# Antibody Fv variants against an AlpA family phage regulatory protein

Target, an AlpA family phage regulatory protein from Moraxellaceae: MTNKNQPFTLPPQGVSRAKQILQLLPIGKTSFYKLVKEGKFPAPIKLGANTTVWRNADVLAWLESLEQQATA

Starting Fv, numbered sequentially along each chain: VH: EVQLLESGGGLVQPGGSLRLSCAASGFTLNTYDMSWVRQAPGKGLEWVSSILAGRSFAYYADSVKGRFTISRDNSKNTLYLQMNSLRAEDTAVYYCARDYHIMSPNPRGMDVWGQGTTVTVSS VL: QAVLTQPASLSASPGASASLTCTLRSGINVGKRNIYWYQQKPGSPPQYLLRYLSDSWKQQGSGVPSRFSGSKDASANAGILLISGLQSEDEADYYCMIRRVFVHVFGGGTKLTVL

The two are predicted to dock like this:
Amino acid sequence: MTNKNQPFTLPPQGVSRAKQILQLLPIGKTSFYKLVKEGKFPAPIKLGANTTVWRNADVLAWLESLEQQATA
Amino acid sequence: EVQLLESGGGLVQPGGSLRLSCAASGFTLNTYDMSWVRQAPGKGLEWVSSILAGRSFAYYADSVKGRFTISRDNSKNTLYLQMNSLRAEDTAVYYCARDYHIMSPNPRGMDVWGQGTTVTVSS
Amino acid sequence: QAVLTQPASLSASPGASASLTCTLRSGINVGKRNIYWYQQKPGSPPQYLLRYLSDSWKQQGSGVPSRFSGSKDASANAGILLISGLQSEDEADYYCMIRRVFVHVFGGGTKLTVL
């Protein structure tokens, strides 16, 4: 778990919770979960009953896909 | 009215350290991505480091990873670049610039720049 | 292999047009990339000119004259900065840039001389 006041990196072989992922994005929690619900963000992994994580490699691949996006 | 002003440059020996400051006025620094860009004498622009709006997340050019740390102090509306283990190749004018995330709804280039502060690494 | 390649210099006459190219490395498709352009005059910081993805998705920097415009040459895999009606104050260095995830990349710059 990353302290918010320290340098943060996202190693590809790990997992991260939403709080850590939101540090990489210019959007808030509500918009983030909307992307997840709409299938516009990588699917999460449930670790036990109350723990939801994302594979770091999937998050990085998703971010890289934005470089190739043509917008209207 | 919107301004960035760098300070803290100077002459330093190889292996030394220096902290650059960039004071923002006319806008709230924490609501934008912020970047450092440097230019060696007679050379082109080189991106150095950026920090995300409202976040502690920062990223760095490979040439400075592990030696430089970008940060900000929101109470002073000021951006910093801590430079350690300085080398001759770090000699440059250092600019701070207001920046934007790739996900921004209407992404612009770096649209506000400071005047720069000069760092000379020499024996 | 440089990610962005710009010619080192270009000359053009007052009143004419100049086309400044920014060629992307093989494997990076110019058609899918926003190309950002900057002007830098001697002794001054860079100034943001414009962003170009397509005619339907572009942005002019604040106060930048409309005689500055962007385009692309897909066959050359290059972004283009077009400056029409050249004036003596357009003599400057011009840089292209792209944003990649957690990296910004500038071209080497082109010195434009207006003779």

All structures and binding effects here were predicted by computation, and none was measured.

Step 1. Light-chain Phe102Val came out behind the starting design in predicted affinity. In CDR-L3, the phenylalanine had rested against target Leu24, Leu60 and Leu63. Valine may have been too short to reach this hydrophobic patch, but the variant could not be placed reliably enough to tell. The starting sequence remained the working design.

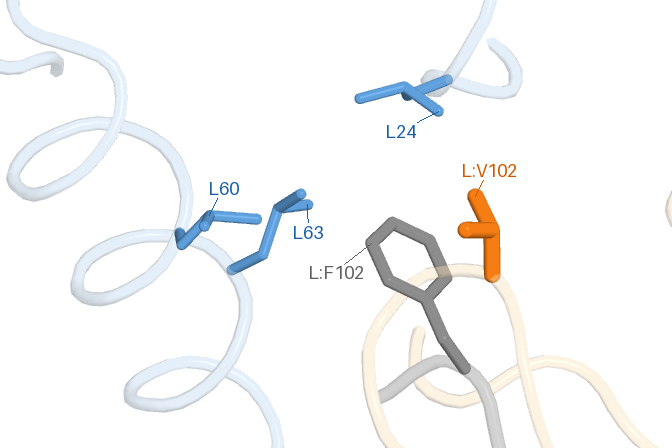
Light-chain Phe102Val beside target Leu24, Leu60 and Leu63, with the old side chain gray, the new one orange and target residues blue. These views use one predicted model apiece and draw its polar contacts as dashes; the text goes by what most predictions agree on, which may be fewer bonds.

Step 2. Following heavy-chain Arg55Lys and Ile102Leu, the Fv was predicted to bind more strongly. In CDR-H2, lysine kept arginine's hydrogen bonds to the backbone of target Leu22, Leu25 and Ile27, as suits an ammonium group among carbonyl oxygens. In CDR-H3, leucine touched target Leu66, where isoleucine had also reached Glu67. These contacts did not explain the gain, and neither mutation could be credited alone. Both entered the working design.

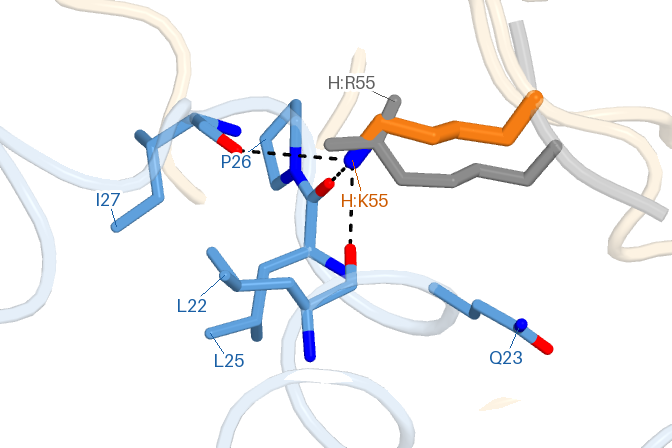
Heavy-chain Arg55Lys with target Leu22, Gln23, Leu25, Pro26 and Ile27.

Step 3. Heavy-chain Phe57Leu with light-chain Ser54Met was compared with the working design, and its modelled binding was judged worse. The CDR-H2 phenylalanine had lain against target Leu24, while the CDR-L2 serine had no consistent partner. Losing aromatic packing was a possible cause, but with two mutations and no dependable structure, the question stayed open. Neither was kept.

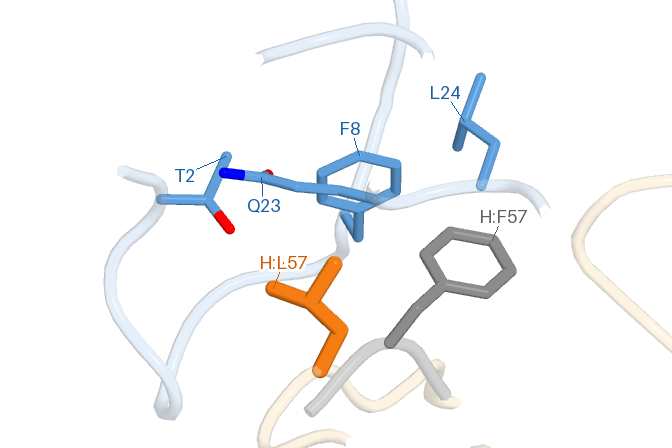
Heavy-chain Phe57Leu near target Phe8, Gln23 and Leu24.

Step 4. Heavy-chain His101Phe fell behind the working design in computed affinity. This CDR-H3 histidine had contacted target Pro26 and, in the starting design, had hydrogen-bonded to the backbone of target Leu24. Phenylalanine cannot make that bond, which may have mattered, although its placement was uncertain. Histidine stayed.

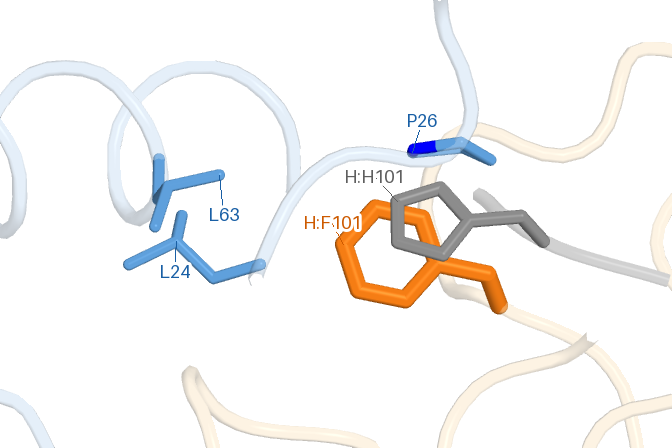
Heavy-chain His101Phe with target Leu24, Pro26 and Leu63.

Step 5. After light-chain Asn34Tyr, the Fv was expected to bind more weakly. The CDR-L1 asparagine had only grazed target Gln69. A bulky ring might have crowded this spot, but no trustworthy arrangement emerged to show it, and the mutation was dropped.

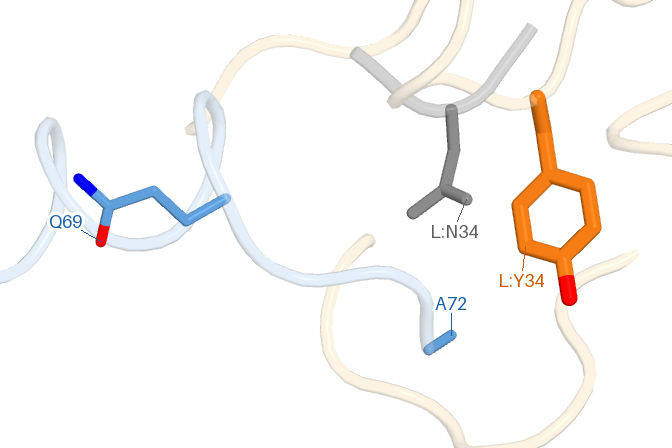
Light-chain Asn34Tyr near target Gln69 and Ala72.

Step 6. Light-chain Arg33Lys was judged about equivalent to the working design in predicted binding. The CDR-L1 arginine had formed a salt bridge with target Glu67, and lysine paired with both Glu64 and Glu67. Elsewhere, heavy-chain His101 regained its bond to target Leu24, while light-chain Val101 lost one to target Glu67. Either positive side chain seemed to suit this acidic patch, and arginine was retained.

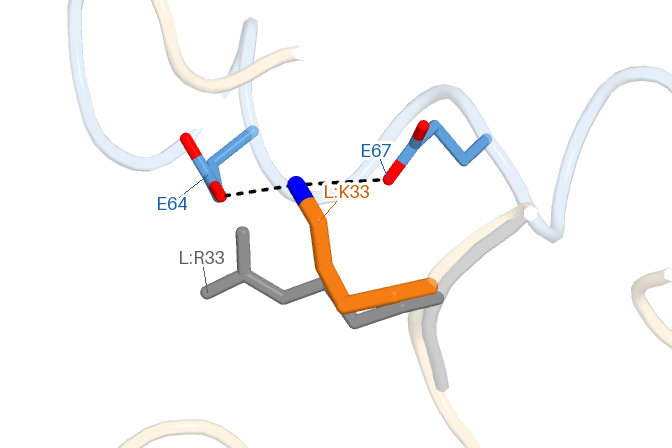
Light-chain Arg33Lys with target Glu64 and Glu67, the old binder overlaid on the new pose.

Step 7. Heavy-chain Phe57Tyr with light-chain Lys32Asn trailed the working design in modelled affinity. The phenylalanine had touched target Leu24, and the CDR-L1 lysine had lain along target Gln68 while bonding backbone to backbone with Gln69. A hydroxyl near a hydrophobic surface or a shorter CDR-L1 side chain could each have cost something, but the complex was too uncertain to say. Both were discarded.

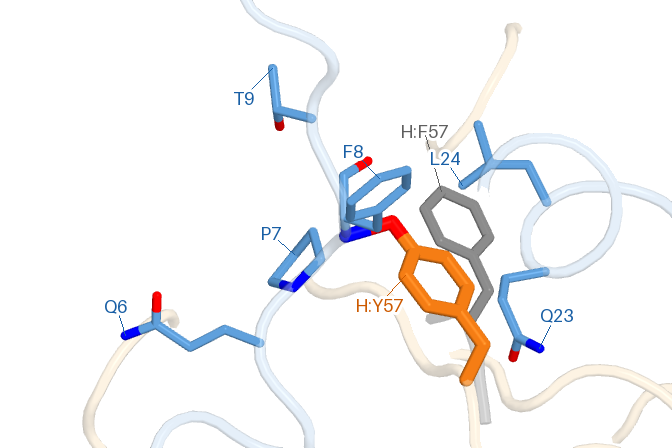
Heavy-chain Phe57Tyr near target Pro7, Phe8, Gln23 and Leu24.

Step 8. With heavy-chain Leu52Val, the Fv was predicted to hold the target more tightly. Leucine at this CDR-H2 position had met only target Leu24, whereas valine met Leu24 and Leu25. Heavy-chain His101 and Met103 also gained contact with target Leu25, and the histidine bonded to the target Leu24 backbone again. The more compact side chain probably let the neighboring loops settle closer. Valine was carried forward.

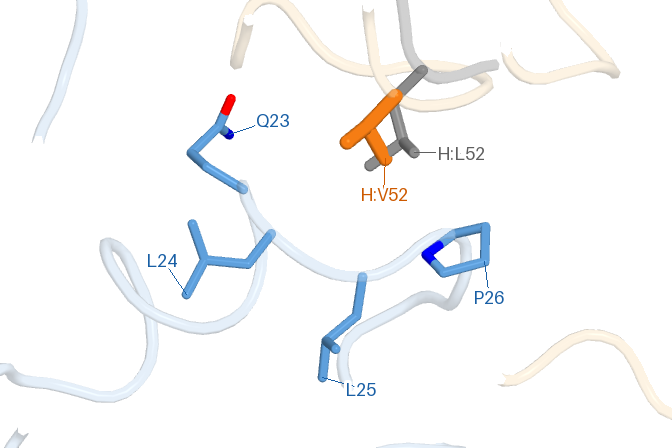
Heavy-chain Leu52Val with target Gln23, Leu24, Leu25 and Pro26.

Step 9. Light-chain Trp57Lys was weighed against the working design, and its computed binding was far better. The CDR-L2 tryptophan had leaned on target Ala70, while lysine hydrogen-bonded to the backbone of Ala70 and Ala72 at the target's C-terminal end. Light-chain Lys32 and Ser54 added bonds to the backbone of target Gln69 and Thr71, respectively, though light-chain Asn34 lost its bonds to target Glu67. The tail's exposed oxygens apparently suited a flexible, charged donor better than a large ring. Lysine joined the working design.

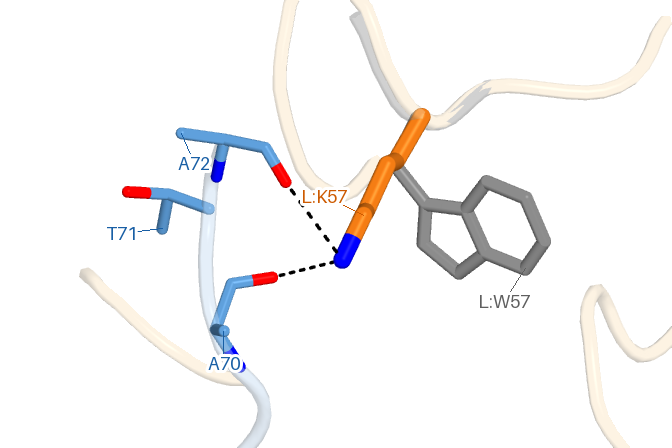
Light-chain Trp57Lys with target Ala70, Thr71 and Ala72, the old binder overlaid on the new pose.

Step 10. Heavy-chain Ala53Trp with light-chain Lys57Leu came out far behind in predicted affinity. In CDR-H2, tryptophan pressed against target Pro26, which alanine had only brushed. Leucine touched target Ala72 but could not replace lysine's hydrogen bonds, and the neighboring bonds to target Gln69 and Thr71 also disappeared. Losing these bonds to the tail was a plausible cause, though the tryptophan may have contributed. Neither mutation was adopted.

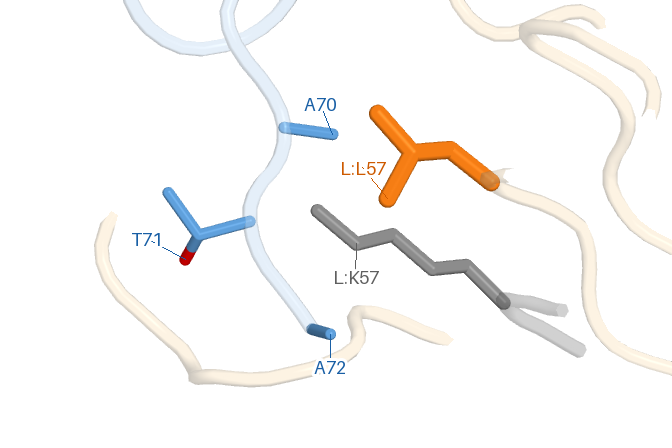
Light-chain Lys57Leu beside target Ala70, Thr71 and Ala72.

Step 11. Following light-chain Val101Ala, modelled binding was much weaker. The CDR-L3 valine had nestled against target Leu63, Glu64 and Glu67, with its backbone bonded to Glu67. Alanine made only a hydrogen bond from its backbone to target Glu64, and light-chain Arg33 switched from target Glu67 to Glu64. Valine's two methyl groups seemed to help seat the loop on this helix, and it stayed.

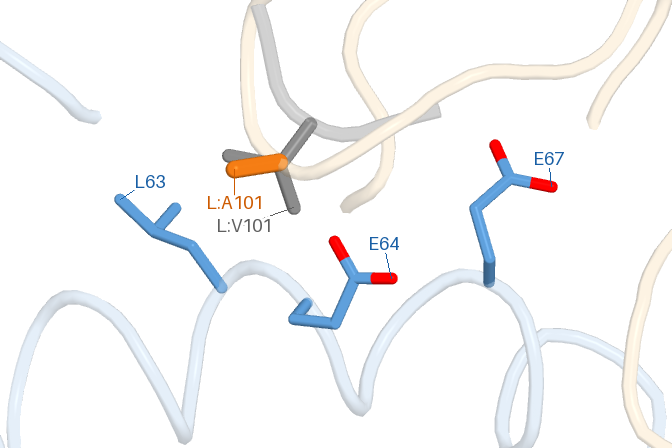
Light-chain Val101Ala with target Leu63, Glu64 and Glu67.

Step 12. Light-chain Lys32His was rated about level with the working design in predicted binding. Histidine preserved the contact with target Gln68 and the backbone pairing with Gln69, adding a side-chain bond to the Gln69 backbone and contact with Thr71. The additions brought no evident benefit, perhaps because the shared contacts mattered more. Lysine was kept.

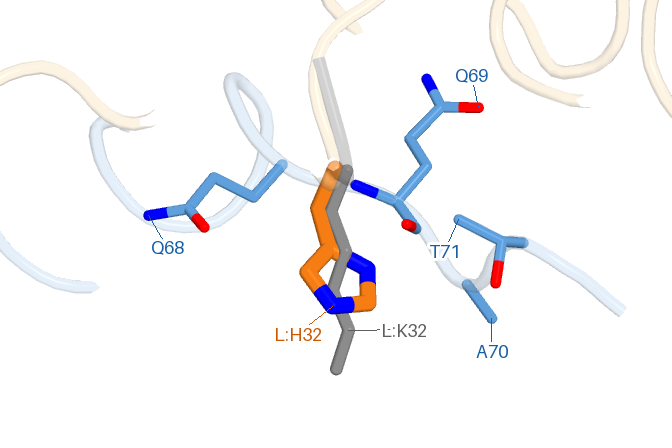
Light-chain Lys32His with target Gln68, Gln69, Ala70 and Thr71.

Step 13. Light-chain Ser54Gly and Arg100Asn together ranked below the working design in computed affinity. Glycine gave up serine's packing and hydrogen bond with target Thr71. In CDR-L3, arginine had rested on target Glu67, while asparagine only skimmed Glu64 and Glu67. The lost tail contact, the loss of positive charge near the glutamates, or both could have been responsible. The pair was set aside.

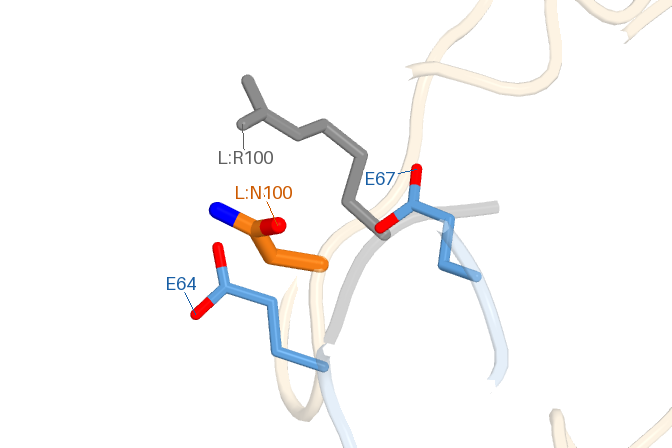
Light-chain Arg100Asn near target Glu64 and Glu67.

Step 14. After heavy-chain Lys55Thr, the Fv was expected to bind far more weakly. Lysine had bonded to the backbone of target Leu22, Leu25 and Ile27, whereas threonine touched and bonded only to Gln23. Heavy-chain Val52 also lost contact with target Leu24 and Pro26. Since arginine had reached the same carbonyls as lysine, the site appeared to need a long, positive donor. Lysine remained.

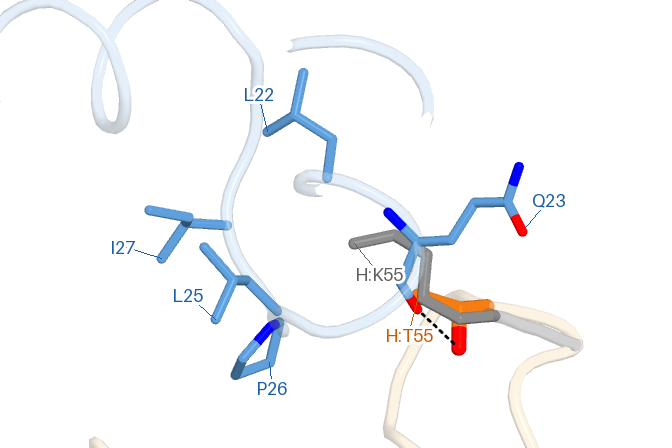
Heavy-chain Lys55Thr with target Leu22, Gln23, Leu25, Pro26 and Ile27.

Step 15. Heavy-chain Val52Ala was judged far worse than the working design in modelled binding. Valine had covered target Leu24, Leu25 and Pro26, but alanine made no lasting contact. The Fv shifted on the target, and even light-chain Ser54 lost hold of target Thr71. Taken with step 8, this suggested a narrow size preference, with leucine too large and alanine too small. Valine was retained.

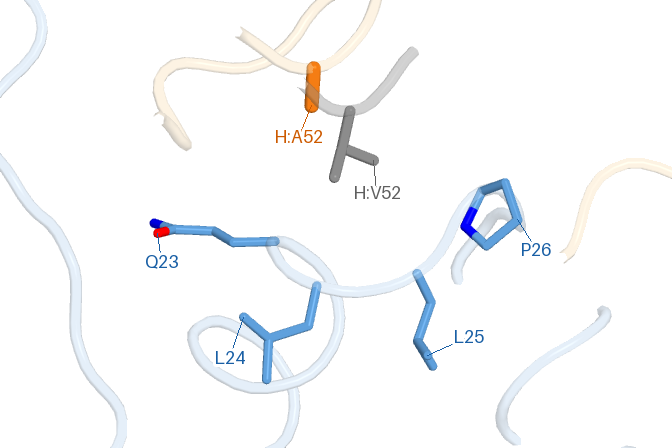
Heavy-chain Val52Ala near target Gln23, Leu24, Leu25 and Pro26.

Step 16. Light-chain Lys57Gly came out far behind the working design in predicted affinity. The bonds to target Ala70 and Ala72 vanished, as did those from light-chain Lys32 and Ser54 to target Gln69 and Thr71. The gain in step 9 therefore probably came from lysine's own interactions, beyond any relief from removing tryptophan. Glycine was not kept.

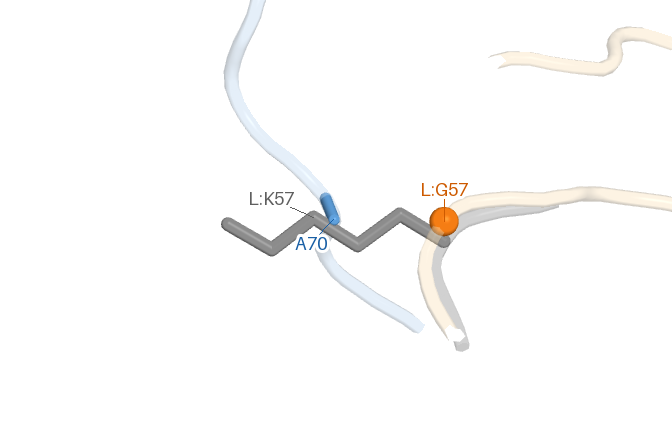
Light-chain Lys57Gly near target Ala70, the old binder overlaid on the new pose.

The best design overall was the one from step 9, carrying heavy-chain Leu52Val, Arg55Lys and Ile102Leu plus light-chain Trp57Lys. It was predicted to bind far better than the start, and its interface was modelled with confidence.

Its sequence: VH: EVQLLESGGGLVQPGGSLRLSCAASGFTLNTYDMSWVRQAPGKGLEWVSSIVAGKSFAYYADSVKGRFTISRDNSKNTLYLQMNSLRAEDTAVYYCARDYHLMSPNPRGMDVWGQGTTVTVSS VL: QAVLTQPASLSASPGASASLTCTLRSGINVGKRNIYWYQQKPGSPPQYLLRYLSDSKKQQGSGVPSRFSGSKDASANAGILLISGLQSEDEADYYCMIRRVFVHVFGGGTKLTVL

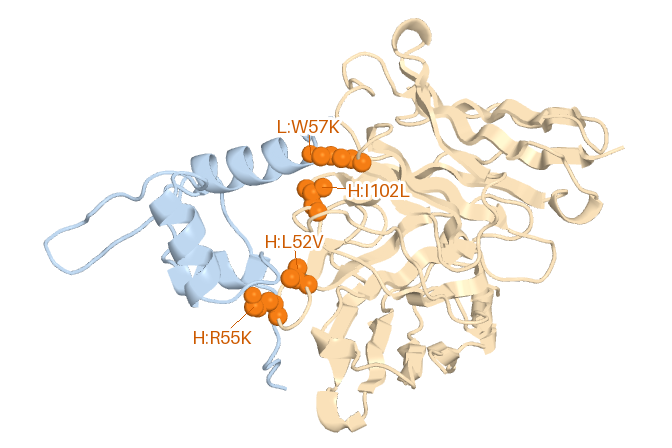
The whole final complex, with the target pale blue, the binder pale orange and side chains that differ from the start as orange spheres.

Along target Leu22 to Ile27, the predictions favored close hydrophobic packing combined with hydrogen bonds to the backbone. On the heavy chain, that meant a compact valine at 52, a long positive donor such as lysine at 55, and histidine over phenylalanine at 101. Heavy-chain Phe57, Leu102 and Met103 supplied further packing, extending to target Phe8, Trp62 and Leu66, though none was varied alone.

On the helix bearing target Leu63, Glu64 and Glu67, they favored valine at light-chain 101 and accepted arginine or lysine at light-chain 33. Phenylalanine was preferred to valine at light-chain 102, although it was not among the final contacts. At the target's tail, they strongly favored lysine at light-chain 57 as a donor to the backbone.

The changes to avoid, by these predictions, were shortening heavy-chain Val52 or Lys55, shortening light-chain Lys57 or Val101, and placing a large aromatic ring at light-chain 34 or 57.